# Designing an antibody Fv against a DUF1844 protein

The target is a DUF1844 domain-containing protein from an Acidobacteriota bacterium: MADQPQITFTLFVLSLAASAEIHLGSLPPPGSDKPQPPNLKAASHLIEVLAMLKDKTSGNLDEDEERRVDSVLYDLRLRFVEASGGEKRVVEP

The starting Fv, with heavy and light chains each numbered sequentially, is: VH: EVQLVESGGGLVKPGGSLKLSCAASGFIFRSFWMSWVRQTPEKRLEWVATISSNSDKIYYPDSVKGRFTISRDNAKNSLYLQMSSLRSEDTAMYYCARGAGSASGLGGFGYWGQGTSVTVSS VL: EIVLTQSPALMAASPGEKVTITCSVSLSSSDNILFWYQQKSETSPKPWIYGIPNPTSGVPVRFSGSGSGTSYSLTISSMEAEDAATYYCQQERFDSLTFGGGTKLEIK

Here is the predicted structure of the unmutated complex.
């Protein structure tokens, strides 16, 4: 019987963060080298989901998990402001 | 094609300094955390430094903290490692490595360059 | 400091044999992320398995990763000659990364 991988809070947070980064246009989707145009509504929704998860897990995370989710939220919010504050999406080659 | 090309390695005496460079192409450089990883002559892999997409987070292991400085120039698609107070145990092949996207943290090196060799010898 | 201990340091396997390489982490953390790399002679390491259990694109299906907490393994269900290489585990906590010492796998 093959071992099953264990899902952790950190792995779940990172999967949501990757989805948000794809919607922000800063990370290409799997199987592609090209970012897609931003979908700010979808990105905002995922950031709100992460914020809700942090709130609902308050007092129940260890120090490393808490620092991880805080760092993820900070970075995504910074990227969201960057993506929404300009007239055009910033694209690097 | 993702490319990472390191340069600046060489022979240097203990206590000396050296600056490594890494030229990146084939991806959106500013979207990724970047790292330096070294491989010793004994084939051990050692993490050296990590820098976030916009340089607001920088991490080092204790073995190099205070002696090495990682930096990046997103306009030039370039990563740098300034090494000072070099010791014999710093002798290694130094690799530029592309980390995770901007929110994912330190590890998961999806692409590595070919490396540049640093020898610290008295 | 988190230490990764790989076992064995050196092994050989015949074609078709099942291979298991282990990586022990000195401290358990719910924030551990474990990665595996393959390195062949005269080349840089390649990502092999990203976050247990996911192999990267282009990795043969005979490779799998498993484990949690302090004990992780890389398994090759049926050894092939091209699998001869050195395999490294790498773990990440929030502010640090460490690598295992490597397992050199040779073909018999």
């Amino acid at each position: 019987m093959a071992d099953q991988p264990q899902i952790t809070f950190t792995l779940f947070v990172l999967s949501l963060a990757a989805s948000a980064e794809i919607h922000l246009g800063s990370l290409p989707p799997p199987g592609s080298d090209k970012p897609q145009p931003p979908n700010l509504k979808a990105a905002s929704h995922l950031i709100e989901v992460l914020a809700m998860l942090k709130d609902k897990t308050s007092g129940n995370l260890d120090e490393d998990e808490e620092r991880r989710v805080d760092s993820v939220l900070y970075d995504l919010r910074l990227r969201f402001v960057e993506a929404s504050g300009g007239e055009k999406r910033v694209v690097e080659p | 094609e993702v490319q990472l090309v390191e340069s600046g390695g060489g022979l240097v005496k203990p206590g000396g300094s050296l600056k490594l460079s890494c030229a990146a192409s084939g991806f959106i450089f500013r979207s990724f955390w970047m790292s330096w990883v070294r491989q010793t002559p004994e084939k051990r892999l050692e993490w050296v430094a990590t820098i976030s997409s916009n340089s607001d987070k920088i991490y080092y292991p204790d073995s190099v903290k205070g002696r090495f400085t990682i930096s990046r120039d997103n306009a030039k698609n370039s990563l740098y490692l300034q090494m000072s107070s070099l010791r014999s145990e710093d002798t290694a092949m130094y690799y530029c490595a592309r980390g995770a996207g901007s929110a994912s943290g330190l590890g998961g090196f999806g692409y590595w360059g070919q490396g540049t060799s640093v020898t610290v010898s008295s | 400091e988190i230490v990764l201990t790989q076992s064995p340091a050196l092994m050989a396997a015949s074609p078709g044999e099942k291979v298991t390489i282990t990586c022990s982490v000195s401290l358990s953390s719910s924030d551990n992320i474990l990665f595996w790399y393959q390195q062949k002679s005269e080349t840089s390491p390649k990502p092999w398995i990203y976050g247990i259990p996911n192999p990267t694109s282009g990795v043969p299906v005979r490779f799998s990763g498993s484990g949690s907490g302090t004990s992780y393994s890389l398994t090759i269900s049926s050894m092939e000659a091209e699998d001869a290489a050195t395999y490294y585990c790498q773990q990440e906590r929030f502010d640090s990364l460490t690598f295992g010492g490597g397992t050199k796998l040779e073909i018999k």

The site is mostly helical. At the start, the light chain meets target T10 and a charged stretch containing D64, R67 and R68. The heavy chain covers target E21, L27 and the surface from S71 to E82. All structures and outcomes here are computed, and no affinity has been measured. Each mutant is built on the working design, the best so far, and compared with it.

## Heavy R to N at position 30, light D to H at position 31

This mutant is a far poorer predicted binder and is set aside. Originally, heavy R30 in CDR-H1 forms a salt bridge with target E82, while light D31 in CDR-L1 pairs with R68 and hydrogen-bonds to T10. Both changes remove a charge, which may matter, but the mutant cannot be placed reliably enough to read its contacts.

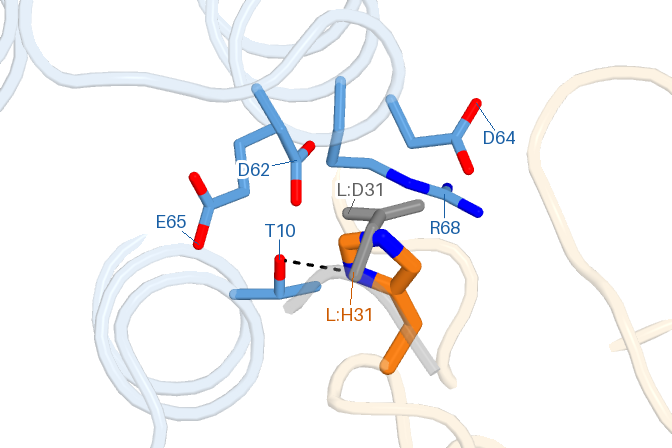
Light D to H at position 31 near target T10, D64 and R68, with the old side chain gray, the new one orange and target residues blue. Dashes in these pictures mark polar contacts in a single prediction; the text goes by what most predictions agree on, which may be fewer bonds.

## Heavy A to Y at position 100

Predicted affinity rises, and the mutant becomes the working design. In CDR-H3, A100 has no steady contact, whereas the larger tyrosine brushes target A18 and L27. Heavy W33 gains a hydrogen bond to D75, although heavy K57 loses its bonds to S71 and D75. The ring may help fill a hydrophobic gap, but such faint contact explains the gain only partly.

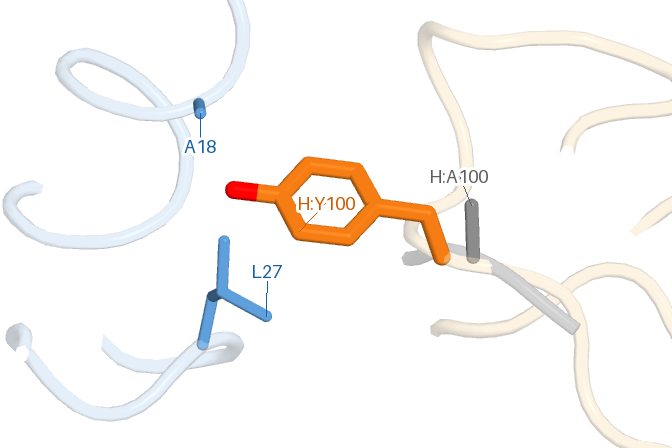
Heavy A to Y at position 100, beside target A18 and L27.

## Light S to H at position 30, D to R at position 31 and Y to L at position 50

The mutant underperforms in silico. In CDR-L1, S30 hydrogen-bonds to target D62 and E65, but histidine only grazes T8 and D62. R31 finds a salt bridge with D62 while giving up the aspartate's bonds to T10 and R68. Framework position 50 makes no steady contact either way. One new charge pair apparently cannot replace the old polar network.

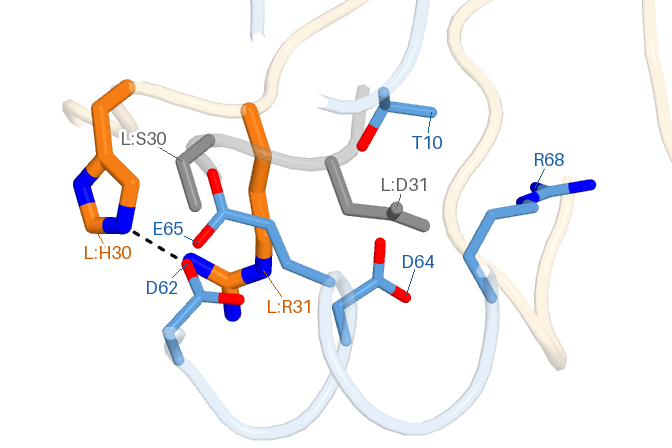
Light S to H at position 30 and D to R at position 31, with target T10, D62, E65 and R68.

## Heavy S to A at position 104 and G to F at position 108

Predicted binding is weaker with these CDR-H3 changes. S104 packs against target L14 and makes a backbone hydrogen bond to R68, while alanine keeps only faint contact with both. Position 108 has no steady target contact before or after, so any effect of the ring is probably indirect.

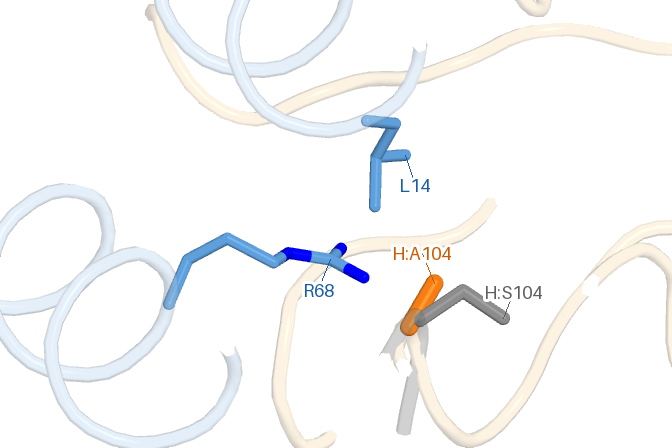
Heavy S to A at position 104, near target L14 and R68.

## Heavy N to Y at position 54, light I to T at position 33

This pair is computed to be unfavorable. In CDR-H2, N54 only skims target Y74 and L78, whereas tyrosine packs on L78 and hydrogen-bonds to E82. In CDR-L1, I33 rests on T10 and L11, but the smaller, more polar threonine keeps only L11. The pose shifts, and heavy F32 leaves L27. Local gains can evidently come with losses elsewhere.

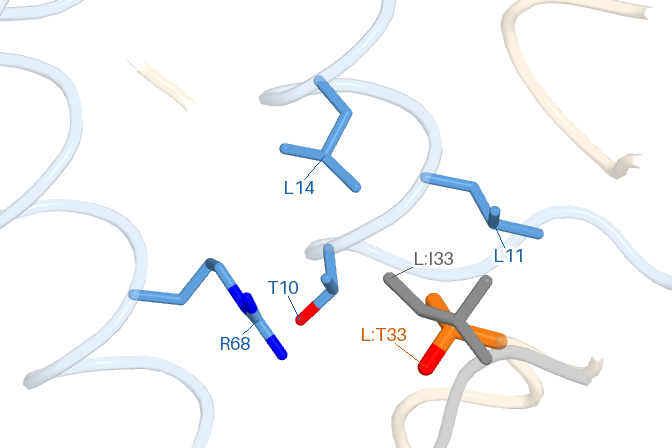
Light I to T at position 33, with target T10, L11 and L14.

## Heavy Y to N at position 100 and A to N at position 103

Predicted affinity falls. N100 loses the tyrosine's light touch on target A18 and L27. A103 packs on L76 and hydrogen-bonds to E21 through its backbone, while N103 merely grazes D75. Polar amides may suit these partly hydrophobic CDR-H3 surroundings poorly.

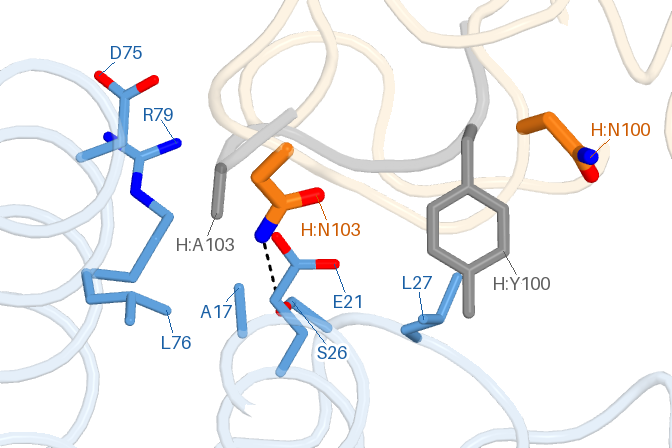
Heavy Y to N at position 100 and A to N at position 103, among target E21, L27, D75 and L76.

## Heavy S to Y at position 31 and K to R at position 57

The result is a better predicted binder, and both changes are carried forward. In CDR-H1, S31 hydrogen-bonds to target R79. Tyrosine holds R79 through its backbone and adds packing against S26 and R79. In CDR-H2, K57 by now only brushes S71 and Y74, whereas arginine hydrogen-bonds to S71, packs on Y74 and pairs with D75. Its broad guanidinium group suits several partners at once, though either change could account for the gain.

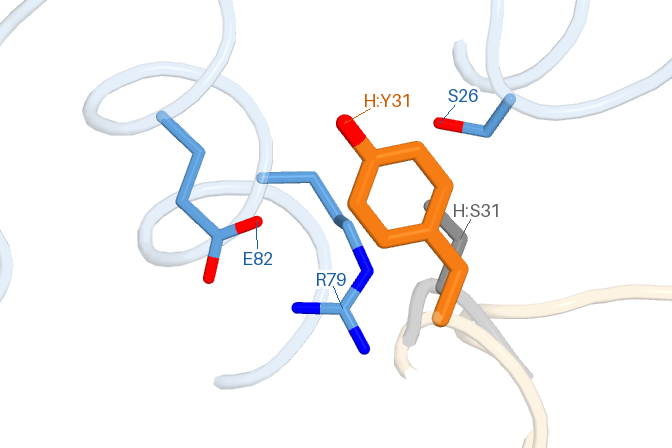
Heavy S to Y at position 31, with target S26, R79 and E82.

## Heavy D to N at position 56 and S to N at position 102

This mutant is a poorer predicted binder. D56 in CDR-H2 hydrogen-bonds to target Y74, and S102 in CDR-H3 grips E21 through both backbone and side chain. Neither asparagine keeps those bonds. A small hydroxyl probably fits against E21 better than a longer amide does.

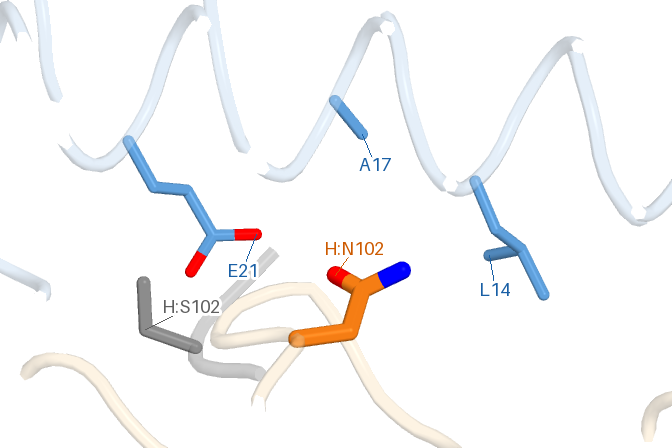
Heavy S to N at position 102 near target L14, A17 and E21, with the old binder laid onto the new pose.

## Heavy F to R at position 32 and S to D at position 104, light F to H at position 94

Predicted binding is much weaker. In CDR-H1, R32 trades packing on target L27 for a salt bridge with E21 and a bond to the S26 backbone, but sits near the like charge of R79. D104 leaves L14 and brushes acidic E21. In CDR-L3, H94 hydrogen-bonds to D64 and R67 but loses the phenylalanine's packing on R68. The pose shifts, and heavy S102 and A103 lose their hydrogen bonds to E21, plausibly a major cost.

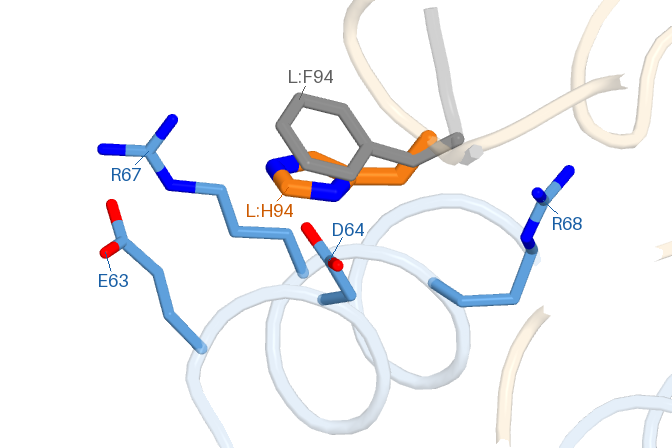
Light F to H at position 94, with target D64, R67 and R68.

## Heavy F to Y at position 32 and D to S at position 56, light G to M at position 51

The mutant outperforms in silico and becomes the working design. F32 packs on target L27, while Y32, with its added hydroxyl, instead hydrogen-bonds to the S26 backbone. S56 gives up the bond to Y74, but heavy N54 now supplies one. In CDR-L2, G51 only skims P5 and L11, whereas methionine's flexible hydrophobic chain packs on L14. The credit cannot be divided among the three.

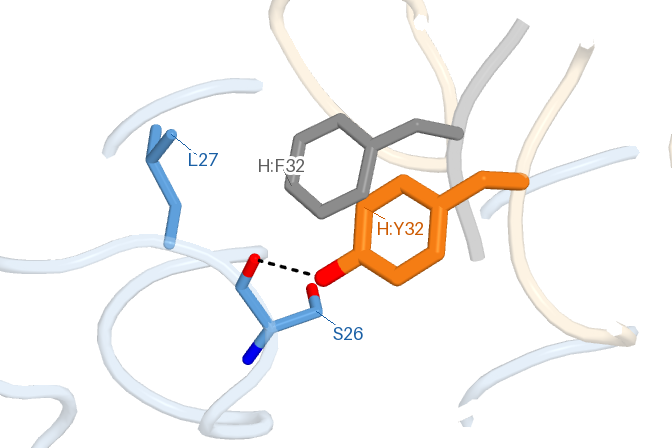
Heavy F to Y at position 32, beside target S26 and L27.

## Heavy S to A at position 104 and G to F at position 105

Predicted affinity falls sharply. S104 now lightly touches target L14, R68 and D75, and G105 has no steady contact. A104 packs on V72 and F105 on L14, but heavy N54 loses its bond to Y74. These modest contact changes do not explain so large a drop.

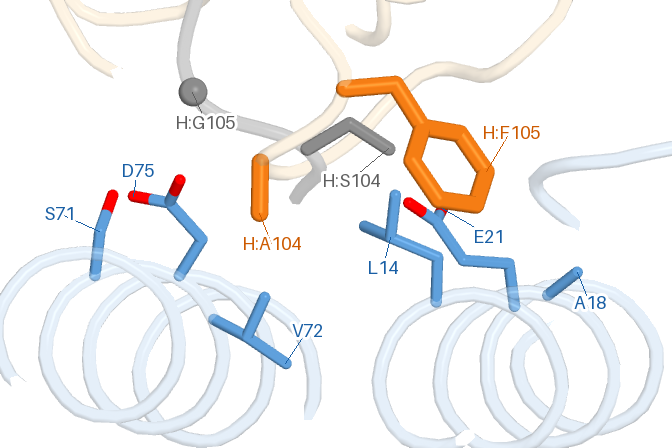
Heavy S to A at position 104 and G to F at position 105, near target L14, V72 and D75.

## Heavy G to F at position 105

Alone, this change is computed to be unfavorable, though less so than with A104. The ring packs on target L14, A17, V72 and D75, where glycine makes no steady contact. More contact need not help: CDR-H3 may depend on glycine's small size or backbone freedom.

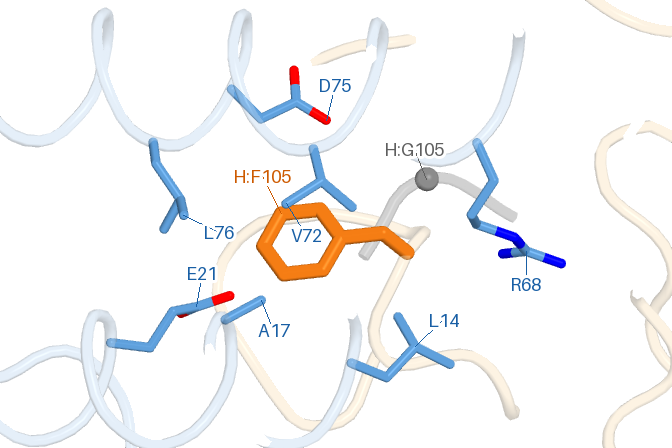
Heavy G to F at position 105, among target L14, A17, V72 and D75.

## Heavy S to A at position 104, light I to T at position 52

This mutant underperforms badly in silico. A104 keeps the serine's faint contacts with target L14 and R68 but not D75. In CDR-L2, I52 brushes L11, and threonine makes no steady contact. The losses look too small to explain the outcome.

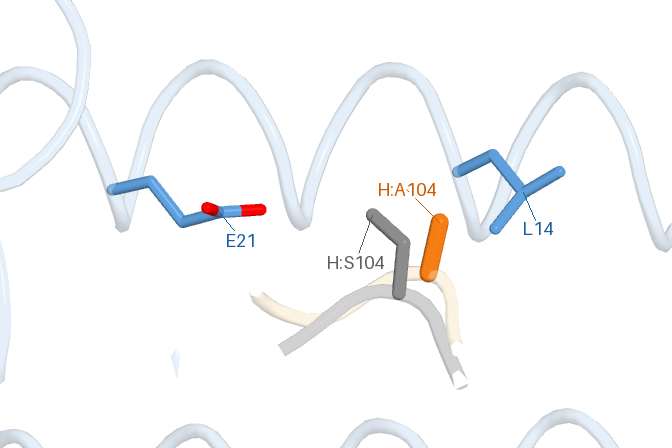
Heavy S to A at position 104, with target L14 and E21.

## Heavy G to F at position 105, light F to G at position 94

Predicted binding is far weaker, a larger drop than with F105 alone. Light F94 lies against target R67, R68 and S71, while glycine only grazes the arginines. Heavy F105, like the glycine it replaces, makes no steady contact here. The comparison suggests that the CDR-L3 ring matters, probably as a flat surface for the arginine side chains.

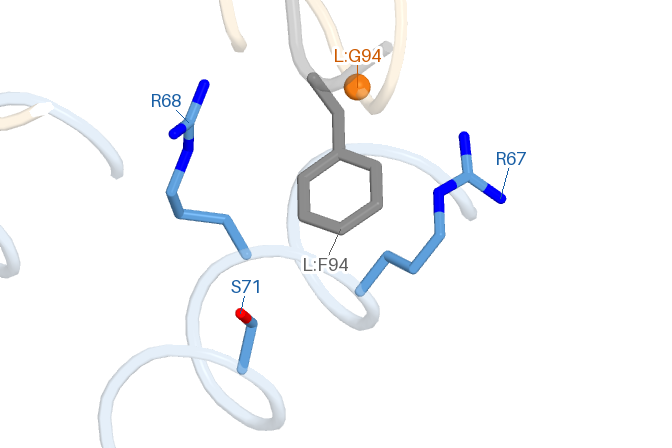
Light F to G at position 94, beside target R67, R68 and S71.

## Heavy R to K at position 30, Y to P at position 31 and Y to W at position 32

These CDR-H1 changes give a much poorer predicted binder. R30 only brushes target R79, whereas K30 pairs with E82. P31 keeps the backbone bond to R79 but trades packing on E82 for S26. W32 packs on L27 and loses the bond to the S26 backbone. The contacts give no clear cause, though proline may constrain the loop awkwardly.

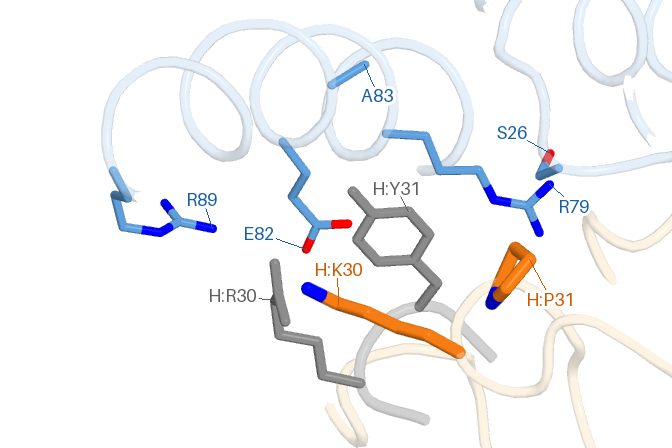
Heavy R to K at position 30 and Y to P at position 31, with target S26, R79 and E82.

## Heavy R to S at position 30 and S to A at position 104, light P to S at position 53

Predicted affinity is essentially unchanged, so the working design stays. S30 remains marginal, grazing target R79 and E82. A104 replaces faint contacts with a backbone hydrogen bond to D75. In CDR-L2, S53 packs on P5, where proline has no steady contact. CDR-H1 also reaches target K88 and V91. Alanine at 104 is thus tolerated in this setting, perhaps offset by the new contacts.

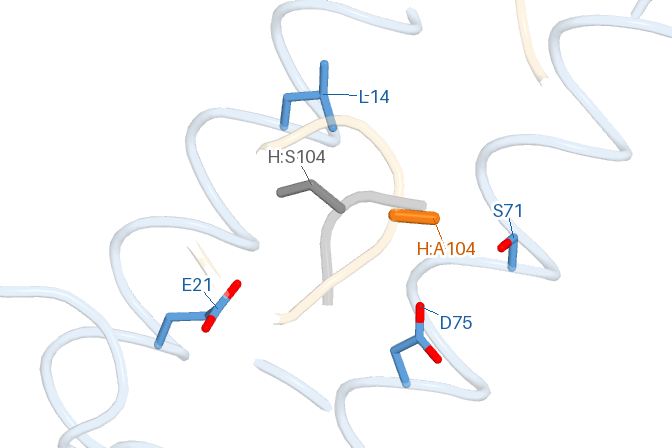
Heavy S to A at position 104, near target L14, S71 and D75.

## The final design

The best design overall is: VH: EVQLVESGGGLVKPGGSLKLSCAASGFIFRYYWMSWVRQTPEKRLEWVATISSNSSRIYYPDSVKGRFTISRDNAKNSLYLQMSSLRSEDTAMYYCARGYGSASGLGGFGYWGQGTSVTVSS VL: EIVLTQSPALMAASPGEKVTITCSVSLSSSDNILFWYQQKSETSPKPWIYMIPNPTSGVPVRFSGSGSGTSYSLTISSMEAEDAATYYCQQERFDSLTFGGGTKLEIK

It carries heavy Y31, Y32, S56, R57 and Y100, plus light M51. It is a far better predicted binder than the start, with moderate confidence in the modelled interface.

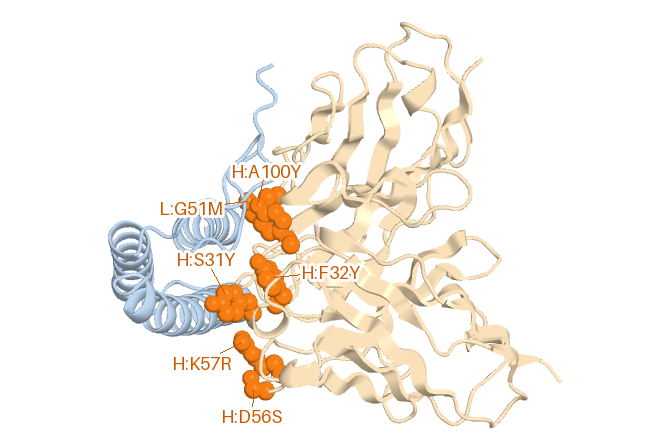
The final complex, with the target pale blue, the binder pale orange and side chains that differ from the start as orange spheres.

## What this target wants from a binder

The predictions favor a light chain that complements the target's charged stretch: acidic D31 and E92 for R68, D95 for R67, and basic R93 for D64. Light F94 supplies an aromatic face, S30 a hydroxyl for target D62, and I33 and M51 hydrophobic cover for L14.

On the heavy chain, they favor tyrosines at 31, 32 and 100, facing target R79, S26 and L27 respectively. Heavy R57 spans target S71, Y74 and D75, supported by hydrogen bonds from W33, S53 and N54. Small heavy S102 and A103 hold target E21, and serine is the safer choice at 104.

The predictions argue against phenylalanine at heavy 105 and against stripping the ring from light 94. Less certainly, since these changes come in combinations, they disfavor replacing light D31, putting proline at heavy 31, or disturbing the hydrogen bonds to target E21.